# Substitutions in a helical minibinder against PilT

The starting design is a 93-residue minibinder that rests two helices against its target, the twitching motility protein PilT from Bacillota. The structures and binding effects described here are inferred by computation, not observed in experiments.

Target sequence: MVRVIFGEKGTGNSKRIIQMANDSVDETQGSVVFIDAEGQYLFDLKHAIRFIDAGHYNINSPKMFYGFLAGIAAQDFDLQRIYVDGFRKLVKHPLNELEAMFAQIQDFADKSGIDIFIGVSEDGGEMPSYLKKYV

Starting design: GKRTRPPTPQDRREEAANAVLYKIIIQLRDELNAPRAVVRQLRRAIASGEAAGEDAEEFRRIIARLSKIMAPLDAVISELKNKVLASKARIAQ

Computed backbone of the complex, before any changes:
Amino acid sequence: MVRVIFGEKGTGNSKRIIQMANDSVDETQGSVVFIDAEGQYLFDLKHAIRFIDAGHYNINSPKMFYGFLAGIAAQDFDLQRIYVDGFRKLVKHPLNELEAMFAQIQDFADKSGIDIFIGVSEDGGEMPSYLKKYV
Amino acid sequence: GKRTRPPTPQDRREEAANAVLYKIIIQLRDELNAPRAVVRQLRRAIASGEAAGEDAEEFRRIIARLSKIMAPLDAVISELKNKVLASKARIAQ
């Protein structure tokens, strides 16, 4: 399952996603991964959460982002949840061009039995209609 | 927290050490992923009934031993985190 946490930049989206990840540690029976493109939230996360600093990997396209998620899942047999903060720092393409990427991630998540939560912070822009099904 | 004064030589040394500790903390947290996954797998086997009776008791003993082994590493992670946070607070004064 894929869910999008959509909000305007500066409205506390990162704090919401961090809280969701921390709360999930007690709710899940599998591993929880937090991908931080902001590069600053390690110390806000419970030790049981696997922390990935995505800023080191030059992820800059929808295909690279998908491959990154798939690679994380391939090496973690017990993966249950992925939380992504700062997605728009990684993939800067207009949101209306990303429908195929989100559909691909949804198909992957369903086949793998994992839940993926993606924080999308967007200034002044209207949410594309296709994103509503992930909110 | 933003610094309002130029960094001293000591500030630069502490910032360099903090960058090293940051990477070490990530690596230590990663090392706990596999044993945590084993503990979860054993707990699921007990909860589902796949392990029952004597087998469930043996799995509970293994869980307890793994938790004992992991606890000191968790404590080191907390100690290193506190050291970095204290250093950042001193530099920000």

On the binder's first helix, Tyr22, Ile25 and Ile26 cover a hydrophobic patch formed by target Leu42, Phe43 and Phe51. Binder Arg29 and Arg36 hydrogen-bond to the backbone of the target loop running from Leu45 to Ile49. Binder Asp30 forms a salt bridge with target Arg50, as do binder Arg40 and Arg44 with target Asp78. The second helix sets Ile77 against target His47, and Lys81, Val84 and Leu85 against target Phe43.

Each round makes substitutions in the parent, the best design so far, and compares the variant with it.

## Round 1

With lysine in place of Val38 and glutamate in place of Ile62, the binder is predicted to bind much worse. Neither original residue keeps contact with the target, and the variant has no reliable docked structure. Charging two hydrophobic positions may disturb the binder's own fold.

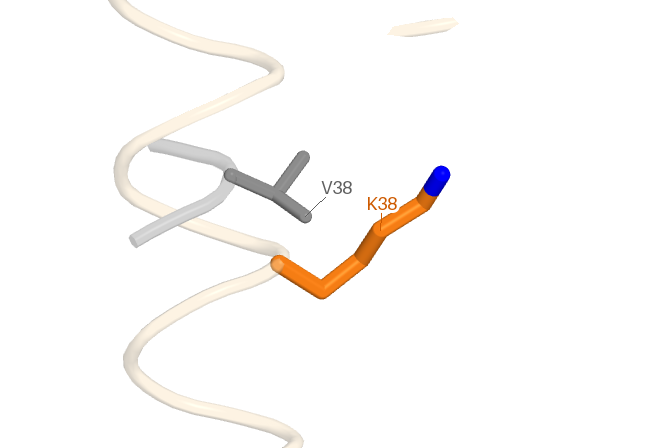
Lysine replaces Val38, with the old side chain gray and the new one orange; target residues, blue in these close-ups, are too distant to appear. Throughout, dashed lines are the polar contacts of just the one model drawn; the text follows the consensus of the predictions, so the two can differ.

## Round 2

The variant with lysine in place of Ala37 and glutamate in place of Ile62 binds far more weakly in the prediction. Ala37 lies against target Asp78, a plausible partner for lysine, yet no dependable complex emerges. Glu62, shared with round 1, is a suspect, though it is not tested alone.

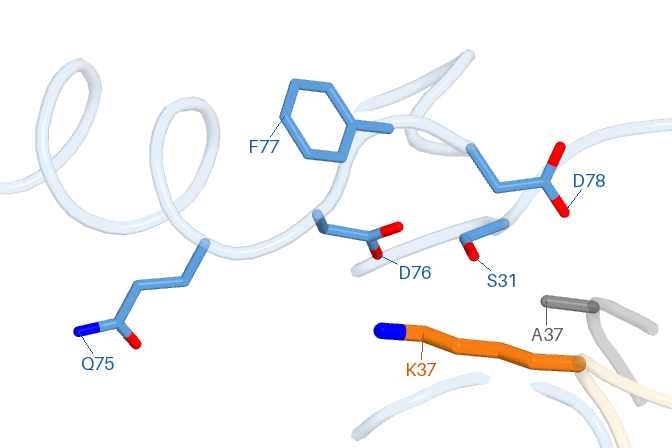
Lysine replaces Ala37 near target Asp76, Phe77 and Asp78.

## Round 3

A variant with lysine in place of Tyr22 is expected to bind much less avidly than the parent. The tyrosine rests on target Leu42, and with lysine the binder's placement becomes uncertain. In this parent, the ring may supply useful cover for the hydrophobic patch.

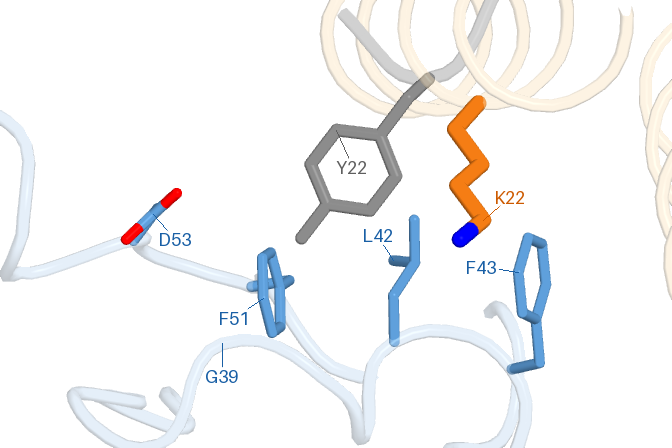
Lysine replaces Tyr22 near target Gly39, Leu42 and Asp53.

## Round 4

The predicted effect of asparagine in place of Asp30, together with glutamine in place of Arg36, is to weaken binding. In the parent, Asp30 pairs with target Arg50, while Arg36 bonds to the backbone of target His47 and touches Ala48. The amides remove both charges, and the variant docks unconvincingly. Either substitution could be responsible.

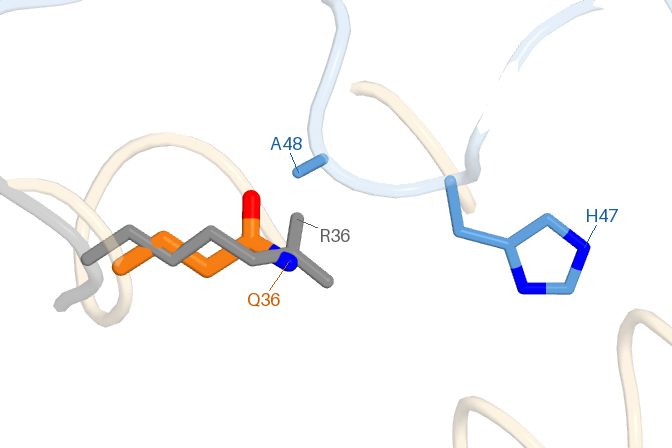
Glutamine replaces Arg36 beside target His47 and Ala48.

## Round 5

Grafting lysine in place of Tyr22 and methionine in place of Arg29 onto the parent leaves its modelled grip about the same. Lys22 trades packing on target Leu42 for a hydrogen bond to the Gly39 backbone and a salt bridge with Asp53. Met29 keeps arginine's packing on target Leu42 and His47 but cannot make its bonds to the backbone of Leu45, Lys46 and Ile49. Binder Lys81 now bonds to that Leu45 backbone and joins binder Asp74 against target His47.

Compared with round 3, methionine appears to offset the cost of Lys22. The starting design nevertheless remains the parent.

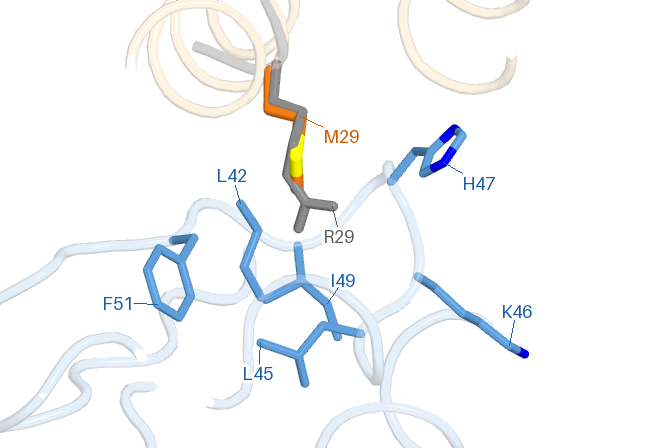
Methionine replaces Arg29 beside target Leu42, His47 and neighboring residues.

## Round 6

With asparagine in place of Ser67, the binder is expected to bind about equally well. Neither small polar side chain makes lasting contact with the target, which probably explains the tolerance. The parent keeps its serine.

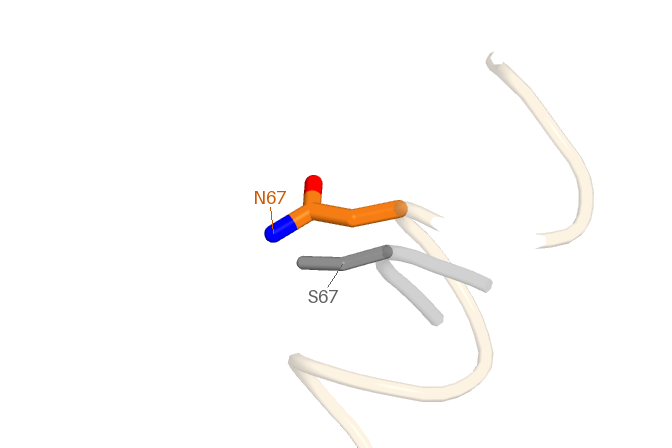
Asparagine replaces Ser67, with no target residue close enough to draw.

## Round 7

The variant with glutamine in place of Arg40 is computed to bind much worse. Arginine lies along target Gly30 and Ser31 and ends in a salt bridge with Asp78. Glutamine is shorter and neutral, and yields no trustworthy complex. This single substitution suggests that arginine's charge, reach or both help anchor the helix.

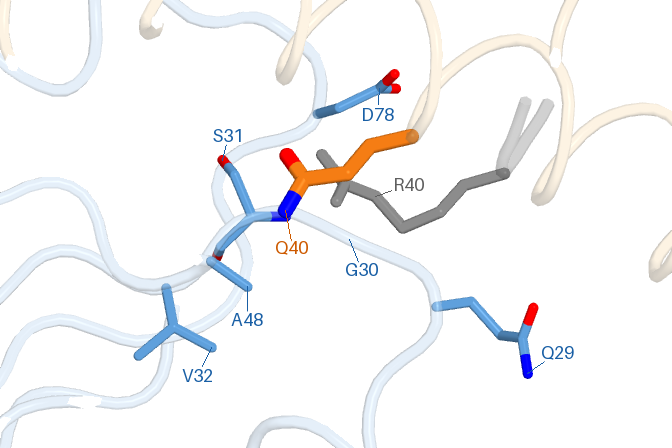
Glutamine replaces Arg40 near target Gly30, Ser31 and Asp78.

## Round 8

A variant with glutamate in place of both Ile26 and Arg36 is predicted to bind far less avidly than the parent. Ile26 sits on target Leu42 and Phe51, where burying a carboxylate should be costly. Glutamate also cannot donate Arg36's hydrogen bond to the target His47 backbone. No clear binding mode survives, and the two effects cannot be separated.

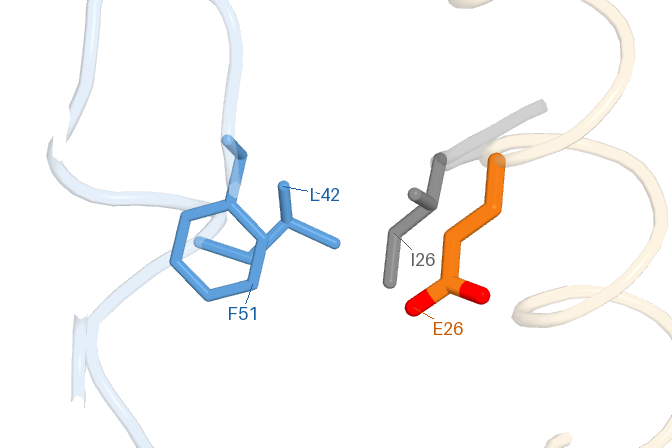
Glutamate replaces Ile26 near target Leu42 and Phe51, with the variant laid onto the parent's pose.

## Round 9

Lysine in place of Val76 leaves predicted binding essentially as it is. Neither side chain engages the target steadily. Elsewhere, the salt bridge between binder Asp30 and target Arg50 disappears without evident cost. The parent is retained.

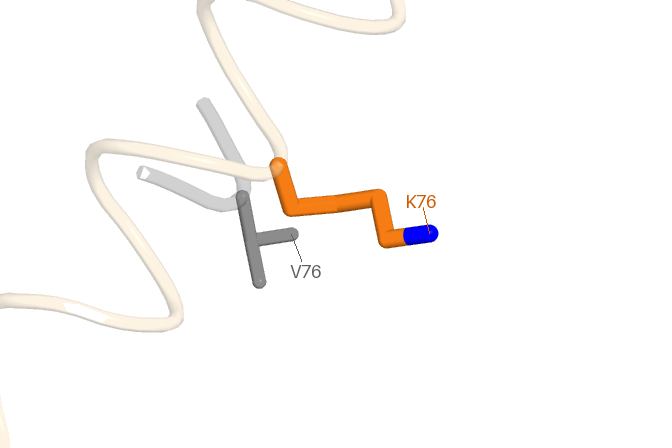
Lysine replaces Val76, with no target residue within drawing range.

## Round 10

Introducing alanine in place of Arg61 leaves the computed grip on the target about unchanged. This second-helix position has no lasting target contact before or after, so its charge and length appear dispensable. Alanine is not carried forward.

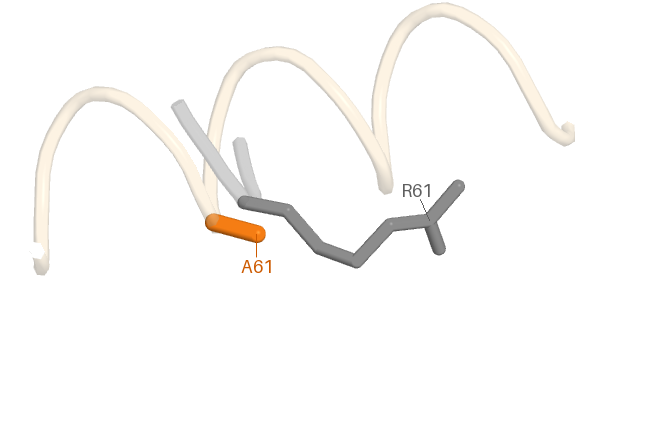
Alanine replaces Arg61, too far from the target for its residues to appear.

## Round 11

With lysine in place of Arg29 and tyrosine in place of Arg40, the binder is predicted to bind much worse. Lysine keeps the charge but lacks the broad guanidinium group that bonds to the target's loop backbone, and tyrosine cannot form a salt bridge with target Asp78. The docking is unreliable. Given round 7, losing Arg40 might suffice to explain this.

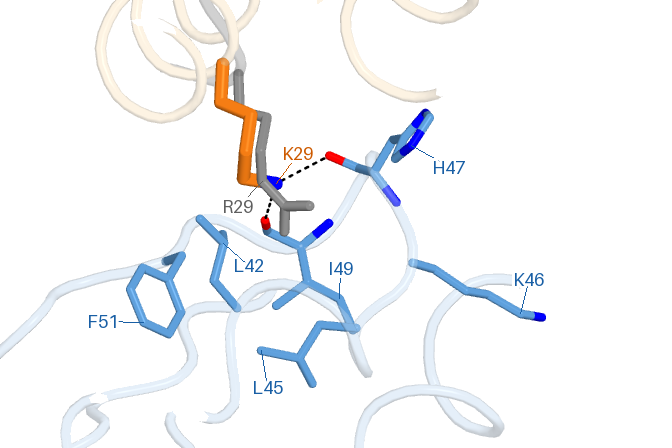
Lysine replaces Arg29 beside target Leu42, Leu45, Lys46, His47 and Ile49.

## Round 12

The variant with threonine in place of Arg44 binds worse in the model. Arg44 touches target Gln29, bonds to its backbone and pairs with Asp78. Short, neutral threonine is unlikely to span these partners, and the complex becomes poorly defined. The penalty is milder than in round 7, suggesting a supporting anchor beside Arg40.

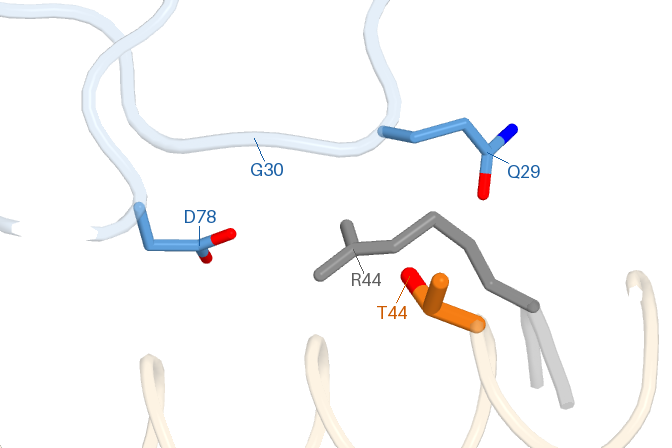
Threonine replaces Arg44 near target Gln29, Gly30 and Asp78.

## Round 13

A variant with glutamate in place of Asp30 is expected to bind about as avidly as the parent. The longer acid preserves the salt bridge with target Arg50, although binder Ile25 loses touch with target Leu42. Either acid appears to suit this position, and the parent keeps aspartate.

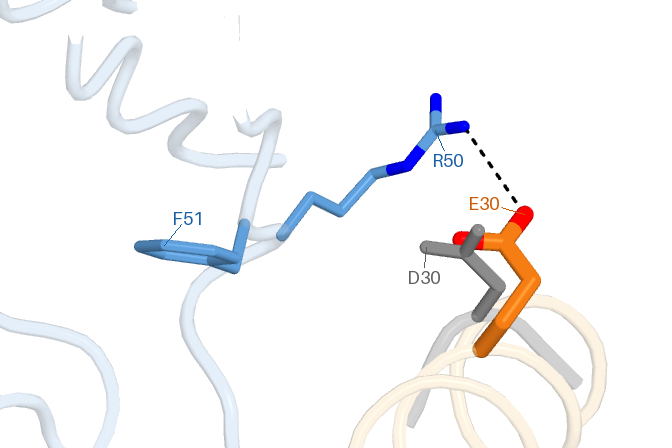
Glutamate replaces Asp30 beside target Arg50 and Phe51.

## Round 14

What lysine in place of both Tyr22 and Ala37 does to predicted binding is weaken it. Lys22 gives up packing on target Leu42 and bonds to the Gly39 backbone, without the Asp53 salt bridge of round 5. Lys37 stays against target Asp78 and adds a salt bridge with Asp76. Binder Arg40 exchanges packing on target Ser31 for a hydrogen bond, while binder Asp30 parts from target Arg50.

The loss is smaller than with Lys22 alone, so Lys37 may compensate in part, but not enough to displace the parent.

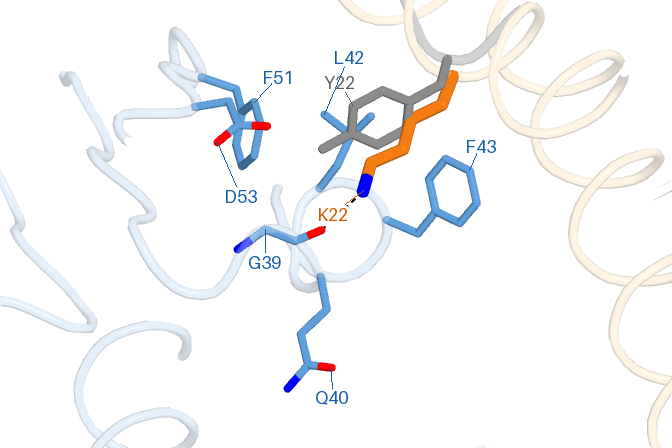
Lysine replaces Tyr22 near target Gly39, Leu42, Phe43 and Asp53.

## Round 15

Putting glutamate in place of Arg40 greatly loosens the modelled grip on the target. The side chain that paired with target Asp78 now shares its negative charge, and the binder finds no convincing seat. Repulsion may contribute, but neutral glutamine also fares badly, so the loss of arginine is the simpler explanation.

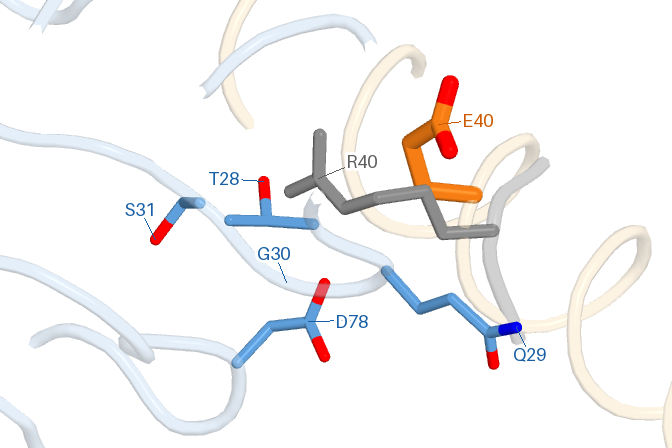
Glutamate replaces Arg40 near target Gly30, Ser31 and Asp78, with the variant laid onto the parent's pose.

## Round 16

With glutamate in place of Arg29 and glycine in place of Arg44, the binder is expected to bind far worse. Glutamate brings a negative charge toward target Leu42 and the loop's backbone carbonyls. Glycine removes the side chain that reaches target Gln29 and Asp78, and may destabilize the helix. The variant has no dependable placement, and both substitutions may contribute.

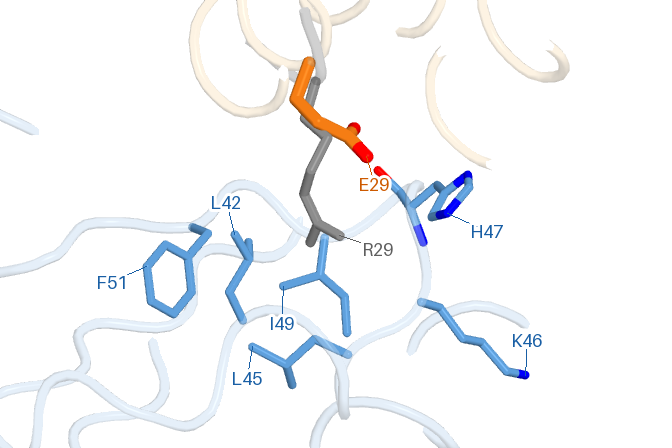
Glutamate replaces Arg29 near target Leu42, Leu45 and His47, with the variant laid onto the parent's pose.

## Round 17

The variant with asparagine in place of Pro35 is predicted to bind much better, and becomes the parent. Neither residue holds contact with the target, but the neighbors shift. Binder Leu32 now meets target His47, and binder Asn33 bonds to the His47 backbone and touches Ala48. Binder Arg36 loses its bond to that backbone, and binder Arg40 its packing on target Ser31.

Proline lacks a backbone amide hydrogen and strains a helix from within. Replacing it plausibly lets the first helix settle against the target loop.

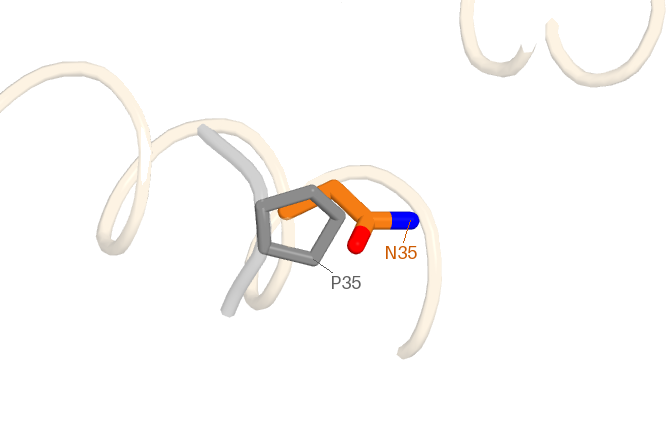
Asparagine replaces Pro35, with no target residue near enough to show.

## Round 18

A variant with methionine in place of Arg29 and lysine in place of Val76 is predicted to bind more avidly than the parent, and both substitutions are carried forward alongside Asn35. Met29 gives up arginine's bonds to the backbone of target Leu45, Lys46 and Ile49, keeps its packing on Leu42 and adds His47. Other binder residues take over: Asn33 bonds to the target Ile49 backbone, and Lys81 to the target Leu45 backbone and to His47.

Lys76 stays clear of the target. Rounds 5 and 9 make methionine the likelier contributor, but neither substitution is tested alone in this parent.

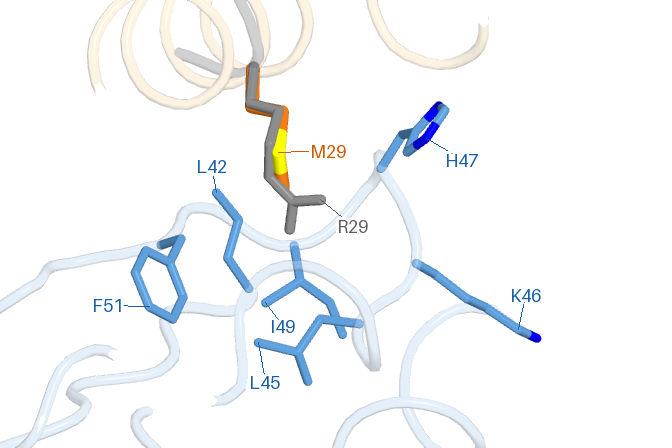
Methionine replaces Arg29 beside target Leu42, Leu45, His47 and Ile49.

## Round 19

The computed effect of tryptophan in place of Lys81 is to weaken binding sharply. Lysine lies along target Phe43 and His47 and hydrogen-bonds to His47 and the backbone of Leu42 and Leu45. A bulky, rigid indole probably cannot fit the same space or reproduce those bonds. The variant lacks a credible docked structure, and Lys81 stays.

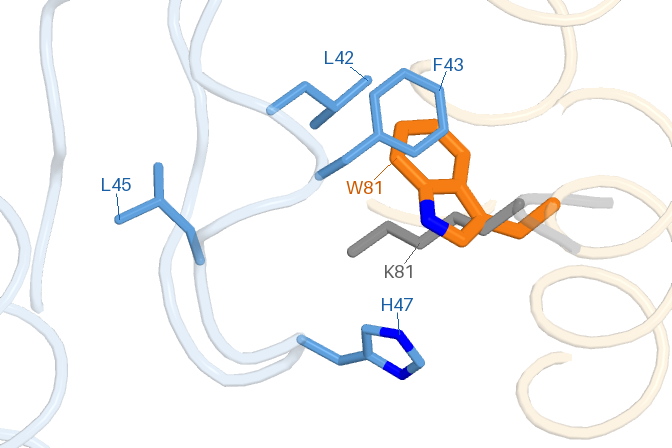
Tryptophan replaces Lys81 near target Leu42, Phe43, Leu45 and His47, with the variant laid onto the parent's pose.

## The resulting design

The best design is that of round 18, carrying Met29, Asn35 and Lys76. Its interface is modelled with confidence, and it is predicted to bind far better than the starting design.

Final design: GKRTRPPTPQDRREEAANAVLYKIIIQLMDELNANRAVVRQLRRAIASGEAAGEDAEEFRRIIARLSKIMAPLDAKISELKNKVLASKARIAQ

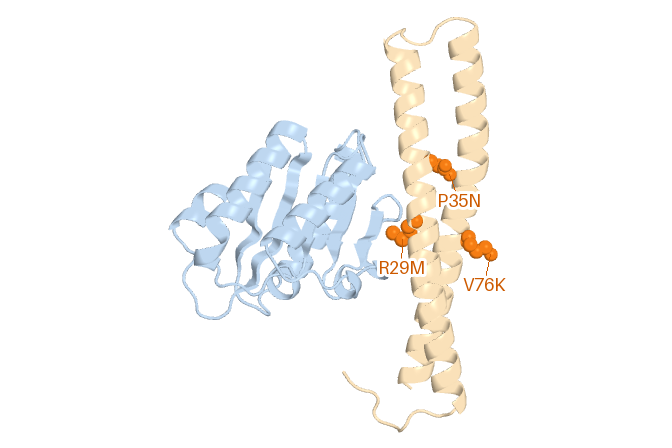
The final complex shows the target in pale blue and the binder in pale orange, with side chains that differ from the start as orange spheres.

## What this target wants from a binder

The predictions favor hydrophobic cover for target Leu42, Phe43 and Phe51, supplied by binder Tyr22, Ile25, Ile26, Met29, Val84 and Leu85, although not all are tested individually. Tyr22 also hydrogen-bonds to target Gly39 and Asp53 in the final model, and lysine matches it only when accompanied by Met29.

Around target His47, they favor packing from binder Met29, Leu32 and Ile77, with hydrogen bonds from Asn33, Asp74 and a slender, flexible Lys81. Target Asp78 is best served by arginines at binder positions 40 and especially 40's partner role is shared with 44, the former being the more sensitive to substitution. Target Arg50 accepts either acid at binder position 30.

Binder positions 61, 67 and 76 tolerate the changes tried. The predictions disfavor proline at binder position 35, tryptophan at 81 and the loss of either arginine facing target Asp78. Less certainly, since each is tested only in pairs, they also disfavor glutamate at binder positions 26, 29 and 62.